# Design review of a minibinder against a DNA-formamidopyrimidine glycosylase family protein

The target was a DNA-formamidopyrimidine glycosylase family protein from Chitinophagaceae.

Target sequence: MPEGPSIIILKELLLPFKNRKVMAASGYAKIDIKNLLNKKITDIKSWGKHTLICFNGFTIRIHLMMFGSYRINEEKEKANPTLRLEFSKGERINFYTCAVKILEEPLDDI

Starting binder sequence: QNVLDAYFDIKEYLDELSDEQLKFFSPKQQRFLDELRRMIKESPETLENMEEVVKLFKKFIEAVENGE

Co-folded model of the target and the binder:
């Protein structure tokens, strides 16, 4: 029985990255990866089946679906990540086989 | 698993996948992706066709996870 990761568990695992700066980014997602460099995560939120990694002025929206997965501070041996974010001290967030989108309009004032 | 939910999630994944980035997949994985895109573009969205898309996508995921 295939099971996707719990959205609640992912949010909790990502919370320690709040206020951390992205030192490198990579992956095959159709987004402007360069714009992530040196940007600081301001919040981690969930919305339905989505996980939101919030920055000043934009948000990365992650939809794991039933098929997606993630690894924190480790990598899958043979799979290329959809999105990898790297932080100081060698810390990393890796998303695999999920939908990734940039939301350009922040929702913090509504 | 709800076939409708899975089908539309797959469409979202494929829409968010960079055409330029398709080259980072192995030849076998690319064949799965090409067939998935063809099926979605060319097939009516009947329950039977949506089930076939979900089935094929699971095989793509297996190939990705196994480095095939």
């Amino acid at each position: 029985m295939p099971e996707g990761p719990s959205i609640i568990i992912l949010k909790e695992l990502l919370l320690p990255f709040k206020n951390r700066k992205v030192m490198a980014a990579s992956g095959y997602a159709k987004i402007d990866i360069k714009n992530l460099l040196n940007k600081k995560i301001t919040d981690i939120k969930s919305w339905g089946k989505h996980t939101l990694i919030c920055f000043n002025g934009f948000t990365i929206r992650i939809h794991l679906m039933m098929f997606g997965s993630y690894r924190i501070n480790e990598e899958k041996e043979k799979a290329n990540p959809t999105l990898r974010l790297e932080f100081s001290k060698g810390e990393r967030i890796n998303f695999y086989t999920c939908a990734v989108k940039i939301l350009e309009e922040p929702l913090d004032d509504i | 698993q709800n076939v409708l939910d899975a089908y539309f999630d797959i469409k979202e994944y494929l829409d968010e996948l960079s055409d330029e980035q398709l080259k980072f997949f192995s030849p076998k994985q690319q064949r799965f992706l090409d067939e998935l895109r063809r099926m979605i573009k060319e097939s009516p969205e009947t329950l039977e066709n949506m089930e076939e898309v979900v089935k094929l996508f699971k095989k793509f995921i297996e190939a990705v996870e196994n480095g095939e």

All structures and effects on binding were computed predictions, and none was measured.

## Helices 1 and 4 and the surface around target F67 and C98

The first step was V54M in binder helix 4, where valine only grazed target F67. Computed binding went up, and the replacement was kept. Methionine made no consistent contact with the target, so the contacts did not explain the gain.

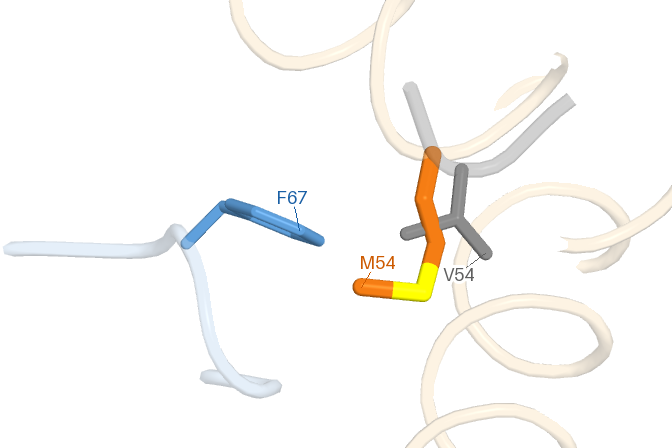
Binder V54M near target F67, with the old side chain in gray, the new one in orange and the target in blue. Dashes in these pictures mark polar contacts in a single prediction; a bond that most other predictions lack is treated as absent in the text.

In helix 1, I10V shortened a side chain that rested against target F67. This was predicted to be deleterious, and isoleucine stayed. Valine still reached F67, but other contacts shifted: binder E12, for example, lost its hydrogen bond to target H63 and gained a salt bridge with target K101. The smaller side chain may have changed how the helix sat in this version of the binder.

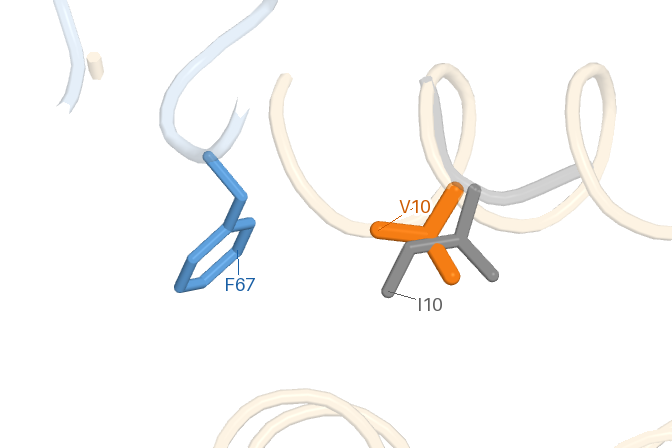
Binder I10V beside target F67.

Y13F removed the hydroxyl from a helix 1 tyrosine that hydrogen-bonded to target Y28 and lay against Y28, M65, T97 and C98. Computed binding fell steeply, and the replacement was dropped. The variant could not be placed reliably on the target. Since phenylalanine retained the ring, the hydroxyl and its hydrogen bond were probably what the interface missed.

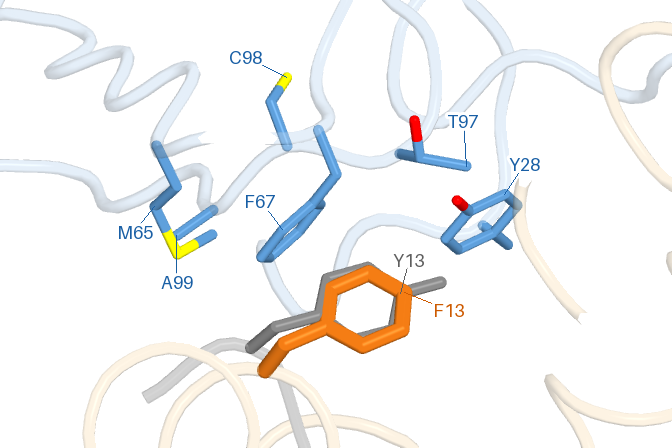
Binder Y13F among target Y28, M65, F67, T97, C98 and A99.

The next step paired E16Q in helix 1 with F24Y in helix 2. E16 had only brushed target K30, A99, V100 and K101, while F24 leaned on target Y28 and made a backbone hydrogen bond to N80. The pair was predicted to be beneficial and became part of the best design so far. Q16 hydrogen-bonded to the backbone of target C98 and V100 and rested on A99, and Y24 kept the contacts of F24. An amide can donate hydrogen bonds where a carboxylate cannot, which offered a plausible explanation, although neither replacement was tested alone.

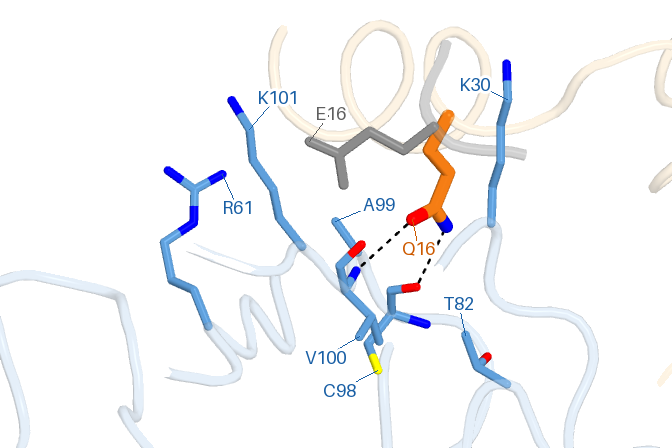
Binder E16Q with nearby target residues, including K30, C98, A99, V100 and K101.

## Helix 4 and the loops carrying target Y28, F67 and K76

F57L and E65L came together in helix 4, where F57 touched target F67 and E65 formed a salt bridge with target K76. Computed binding went down sharply, and both were discarded. No dependable bound arrangement emerged. Leucine could not supply the charge pairing with K76 and may also have fitted F67 poorly, but these effects could not be separated.

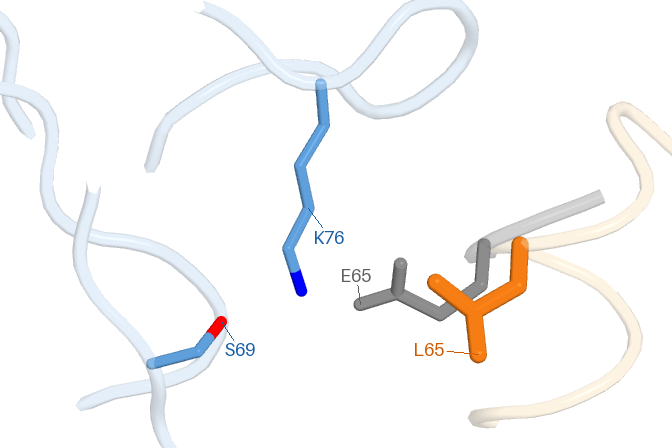
Binder E65L near target S69 and K76, with the variant overlaid on the earlier design's pose.

Q21R replaced a helix 2 glutamine that lay against target K30. Relative to the best design so far, it was predicted to be deleterious and was not kept. Arginine hydrogen-bonded to the backbone of target Y28 and A29 and rested on Y28. In this setting, those bonds may not have repaid the cost of confining a long, positive side chain near K30.

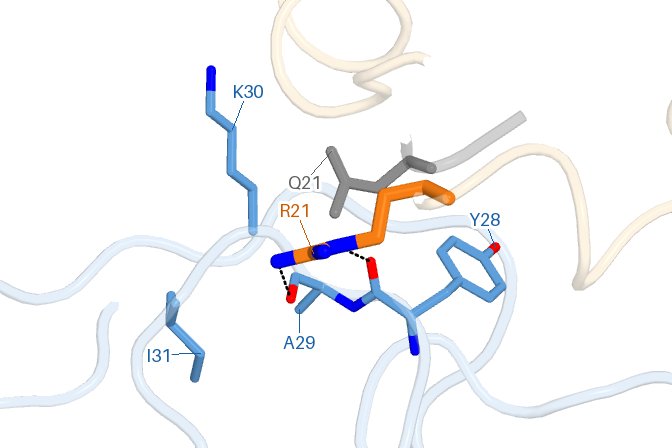
Binder Q21R beside target Y28, A29, K30 and I31.

F25I and V64E altered a binder loop residue in contact with target Y28 and a helix 4 residue in contact with target A79. The combination was predicted to be strongly deleterious and was set aside. Its position on the target was uncertain. Either the loss of an aromatic partner for Y28 or a new charge beside the small, nonpolar A79 could have been responsible.

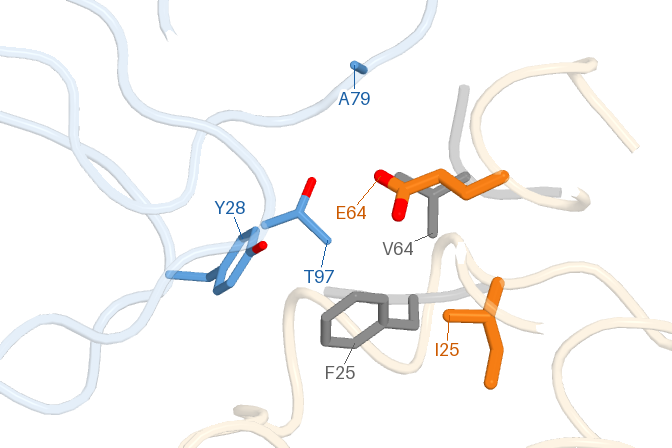
Binder V64E and F25I with target Y28, A79 and T97.

Both I61D and V64F lay in helix 4, where I61 sat against target F67 and T97 and V64 against A79. A large drop in computed binding followed, and neither was retained. With no reliable complex to inspect, the cause remained open. Aspartate would be costly to bury against F67, and phenylalanine may have been too bulky beside A79.

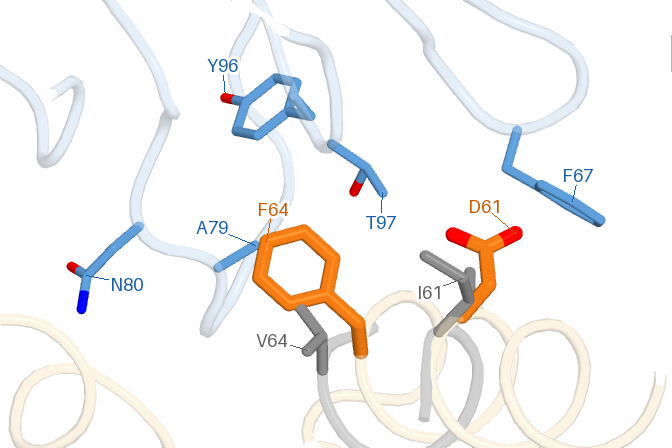
Binder V64F and I61D with target F67, A79, N80, Y96 and T97.

One step combined L17E, K58M, I61L and E65N. L17, in the loop after helix 1, touched target Y28. In helix 4, K58 touched target F67, I61 touched F67 and T97, and E65 paired with target K76. Computed binding went down, leaving the best design so far unchanged. M58 and L61 preserved their predecessors' contacts, but E17 only skimmed target K30, and N65 made just glancing contact with K76, K78 and A79. The lost Y28 packing and the lost salt bridge were both plausible causes.

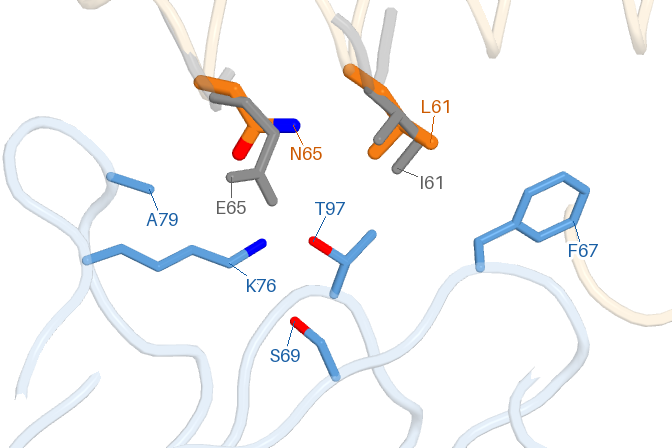
Binder E65N and I61L with target F67, S69, K76, A79 and T97.

A6G removed a helix 1 methyl group that rested on target F67. The replacement was predicted to be neutral and was not adopted. Glycine scarcely reached target M66 and F67, while binder M54 gained contact with M66 and binder D9 no longer sat close to the like charge of target E3. These small changes may have cancelled out.

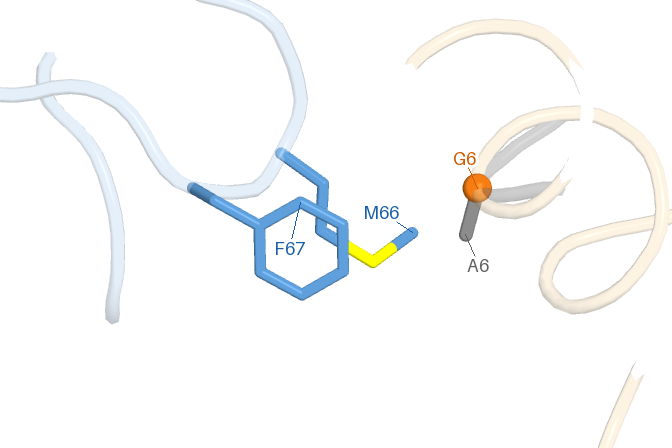
Binder A6G beside target M66 and F67.

V64G took away the helix 4 side chain that met target A79. Computed binding declined, so valine remained. Glycine had only a marginal contact with target K78, and binder S18 lost its contact with target K30. Reduced packing may have mattered in this version of the binder.

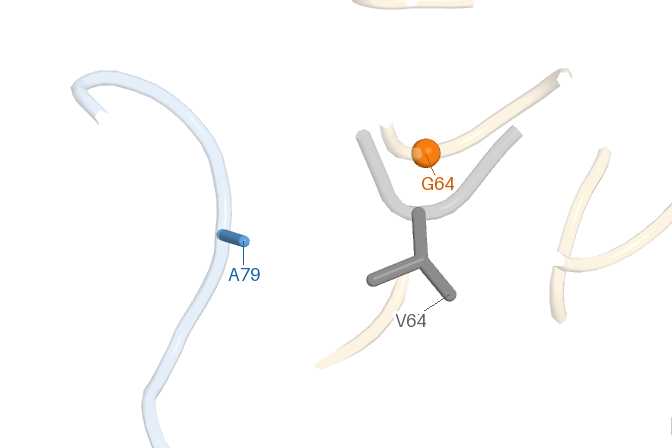
Binder V64G beside target A79.

## The binder's loops and the contacts with target K30 and F67

E45P changed a binder loop residue that had no persistent contact with the target. It was predicted to be beneficial and was carried forward. Proline also stayed clear of the target, so the contacts gave no explanation. Its restricted backbone may have steadied the loop and the helices it joined.

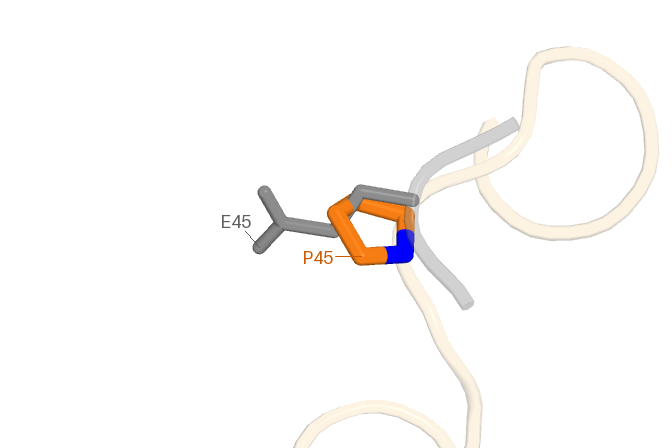
Binder E45P, with no target residue close enough to be drawn.

S18D, in the loop after helix 1, was paired with I61V in helix 4. At this point S18 lay against target K30 and I61 against target T97. Computed binding rose, and both replacements entered the best design so far. D18 kept the K30 contact and added a salt bridge, V61 rested on target F67, and binder Q16 lost its packing against target A99. The new charge pair was a reasonable source of the gain, but its share could not be separated from that of valine.

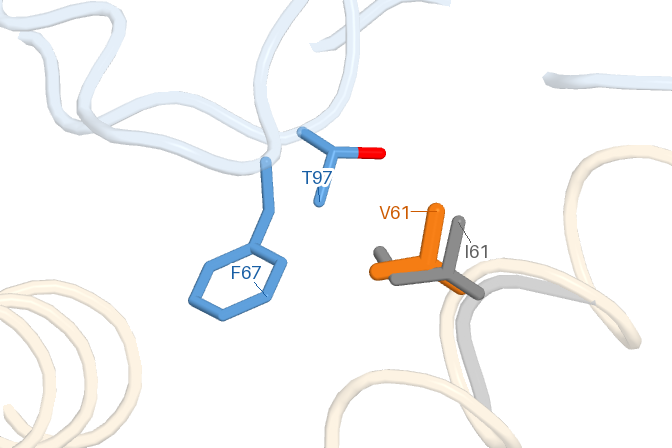
Binder I61V near target F67 and T97.

I10V and V64G then returned as a pair. Here I10 only grazed target M65 and F67, and V64 still touched target A79. Computed binding was essentially unchanged, and the pair was not kept. V10 brushed target M65, G64 brushed K78 and A79, and binder M54 came against target F67. Each replacement had been unfavorable alone in an earlier design, which suggested that their effects depended on the surrounding sequence.

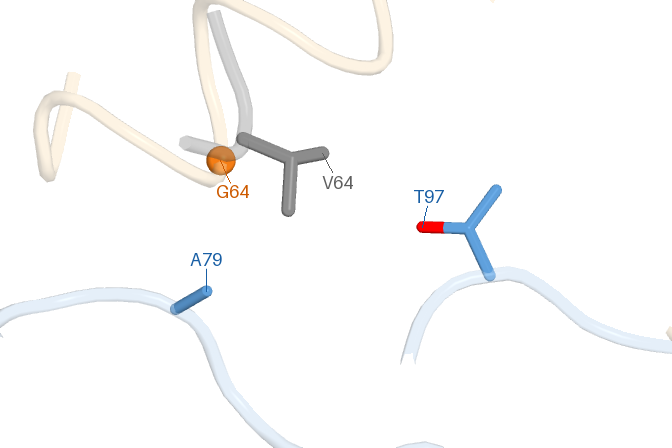
Binder V64G with target A79 and T97.

The following step brought together Q21R, E51M, F57M and V64G. Q21 had touched target K30, F57 had touched F67 and T97, and V64 had touched A79, while E51 in helix 4 had no regular partner on the target. The set was predicted to be beneficial, and all four were retained.

R21 hydrogen-bonded to the backbone of target Y28 and lay against both Y28 and K30. M57 kept the F67 contact, M51 stayed off the target, and G64 hardly reached K78 and A79. Elsewhere, binder D9 gained a hydrogen bond to target H63, binder V61 met target T97, and binder K58 left F67. Since Q21R and V64G had each lowered computed binding alone, the gain may have reflected a joint adjustment of the fit, and no single replacement could be credited.

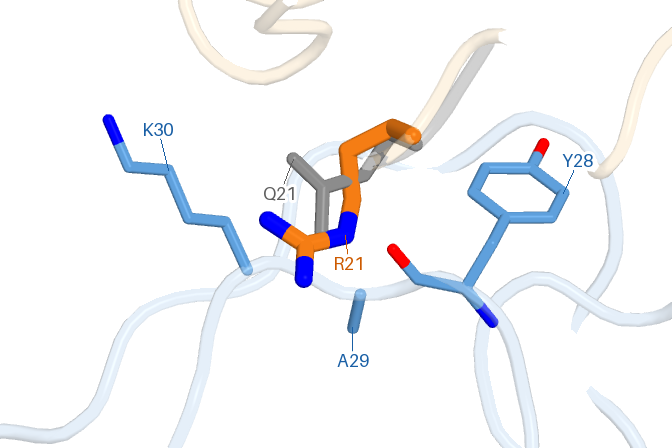
Binder Q21R beside target Y28, A29 and K30.

## Positions in and around the face toward target F67 and Y28

I10V was tried alone again, with I10 resting on target F67. This time it was predicted to be neutral, and isoleucine stayed. Valine maintained the contact, although binder M54 lost its contact with target M66. The extra carbon of isoleucine apparently mattered less than it had earlier.

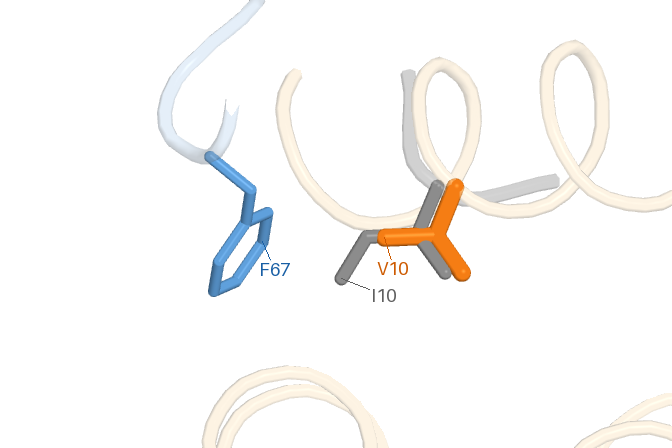
Binder I10V next to target F67.

F60H replaced a helix 4 phenylalanine that made no sustained contact with the target. Computed binding dropped far below that of the best design so far, and the replacement was discarded. The variant had no trustworthy placement, and lost target contacts could not account for this. Phenylalanine may have supported the binder's own hydrophobic core in a way the smaller, more polar histidine could not.

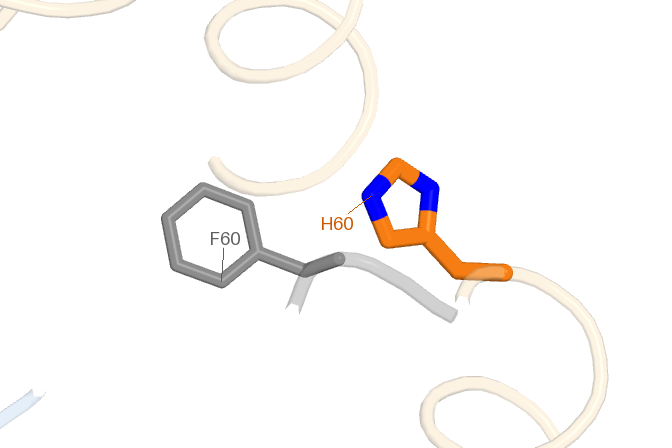
Binder F60H overlaid on the earlier design's pose, with no target residue close enough to be drawn.

L17K put a positive charge in place of the loop leucine that lay against target Y28. It was predicted to be highly deleterious, and leucine was retained. Lysine left Y28 and only grazed target K30. Binder D18 also lost its salt bridge with K30, and binder R21 its hydrogen bond to the Y28 backbone. Together with the earlier variant containing L17E, this suggested that the position needed a nonpolar side chain and was poorly served by either charge.

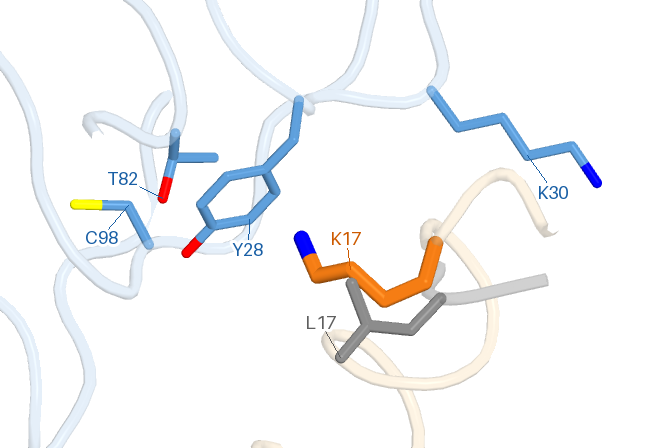
Binder L17K with target Y28, K30, T82 and C98.

N2S changed a residue at the start of helix 1 that had no lasting target contact. Computed binding stayed about level, and the replacement was not adopted. Serine made no lasting contact either, as might be expected for a position outside the interface.

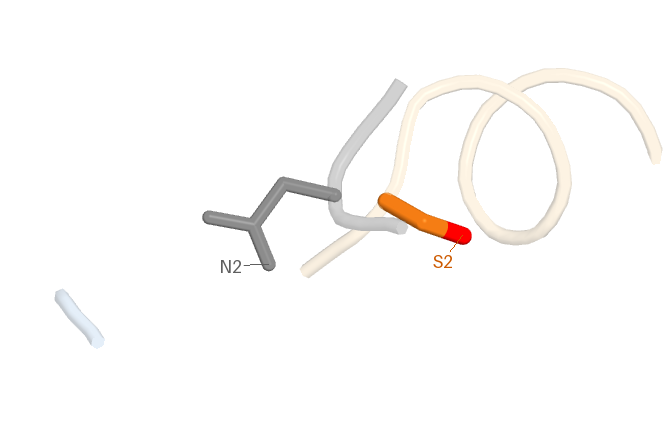
Binder N2S, with no target residue close enough to be drawn.

## The interface as a whole

The best design overall carried E16Q, S18D, Q21R, F24Y, E45P, E51M, V54M, F57M, I61V and V64G. Its computed binding was far above that of the starting design, and its interface was predicted with confidence.

Final binder sequence: QNVLDAYFDIKEYLDQLDDERLKYFSPKQQRFLDELRRMIKESPPTLENMMEVMKLMKKFVEAGENGE

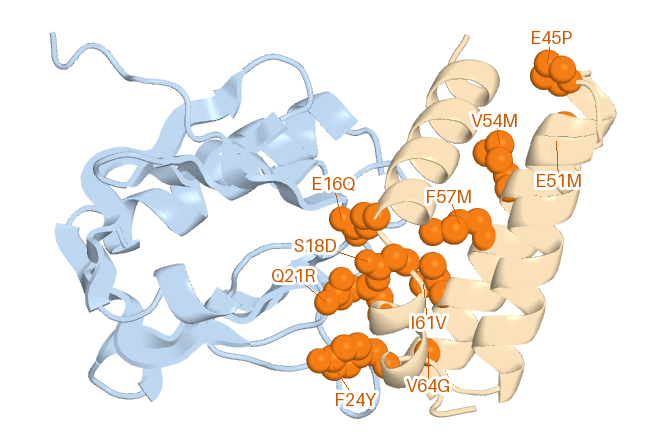
The whole final complex, with the target in pale blue, the binder in pale orange and the side chains that differ from the start as orange spheres.

The predictions favored a binder that surrounded target Y28 with aromatic and nonpolar side chains. Tyrosine at binder position 13 and leucine at 17 had the clearest support from single replacements, and Y24 and F25 completed the group. Beside them, the favored design had an acid at 18 for target K30 and an amide at 16 for the backbone of target C98 and V100, though each arrived with another replacement.

Three acids were present throughout. In the final complex, binder D9 paired with target K49, binder E12 with target R61 and binder E65 with target K76, and the first two also hydrogen-bonded to target H63. None was tested alone. Along target M66, F67 and T97, the predictions favored medium-sized hydrophobic side chains at binder positions 10, 54, 57 and 61. Away from the target, they favored proline at 45 and phenylalanine at 60.

The predictions argued against removing the hydroxyl of binder Y13, placing a charge at 17 or putting histidine at 60. More tentatively, because the evidence came from combined replacements, they argued against losing the ring at 25 or the acid at 65, putting an acid at 61 or 64, or adding bulk at 64. The computed outcomes with I10V, Q21R and V64G varied with the rest of the sequence, so each would need fresh evaluation in a new design.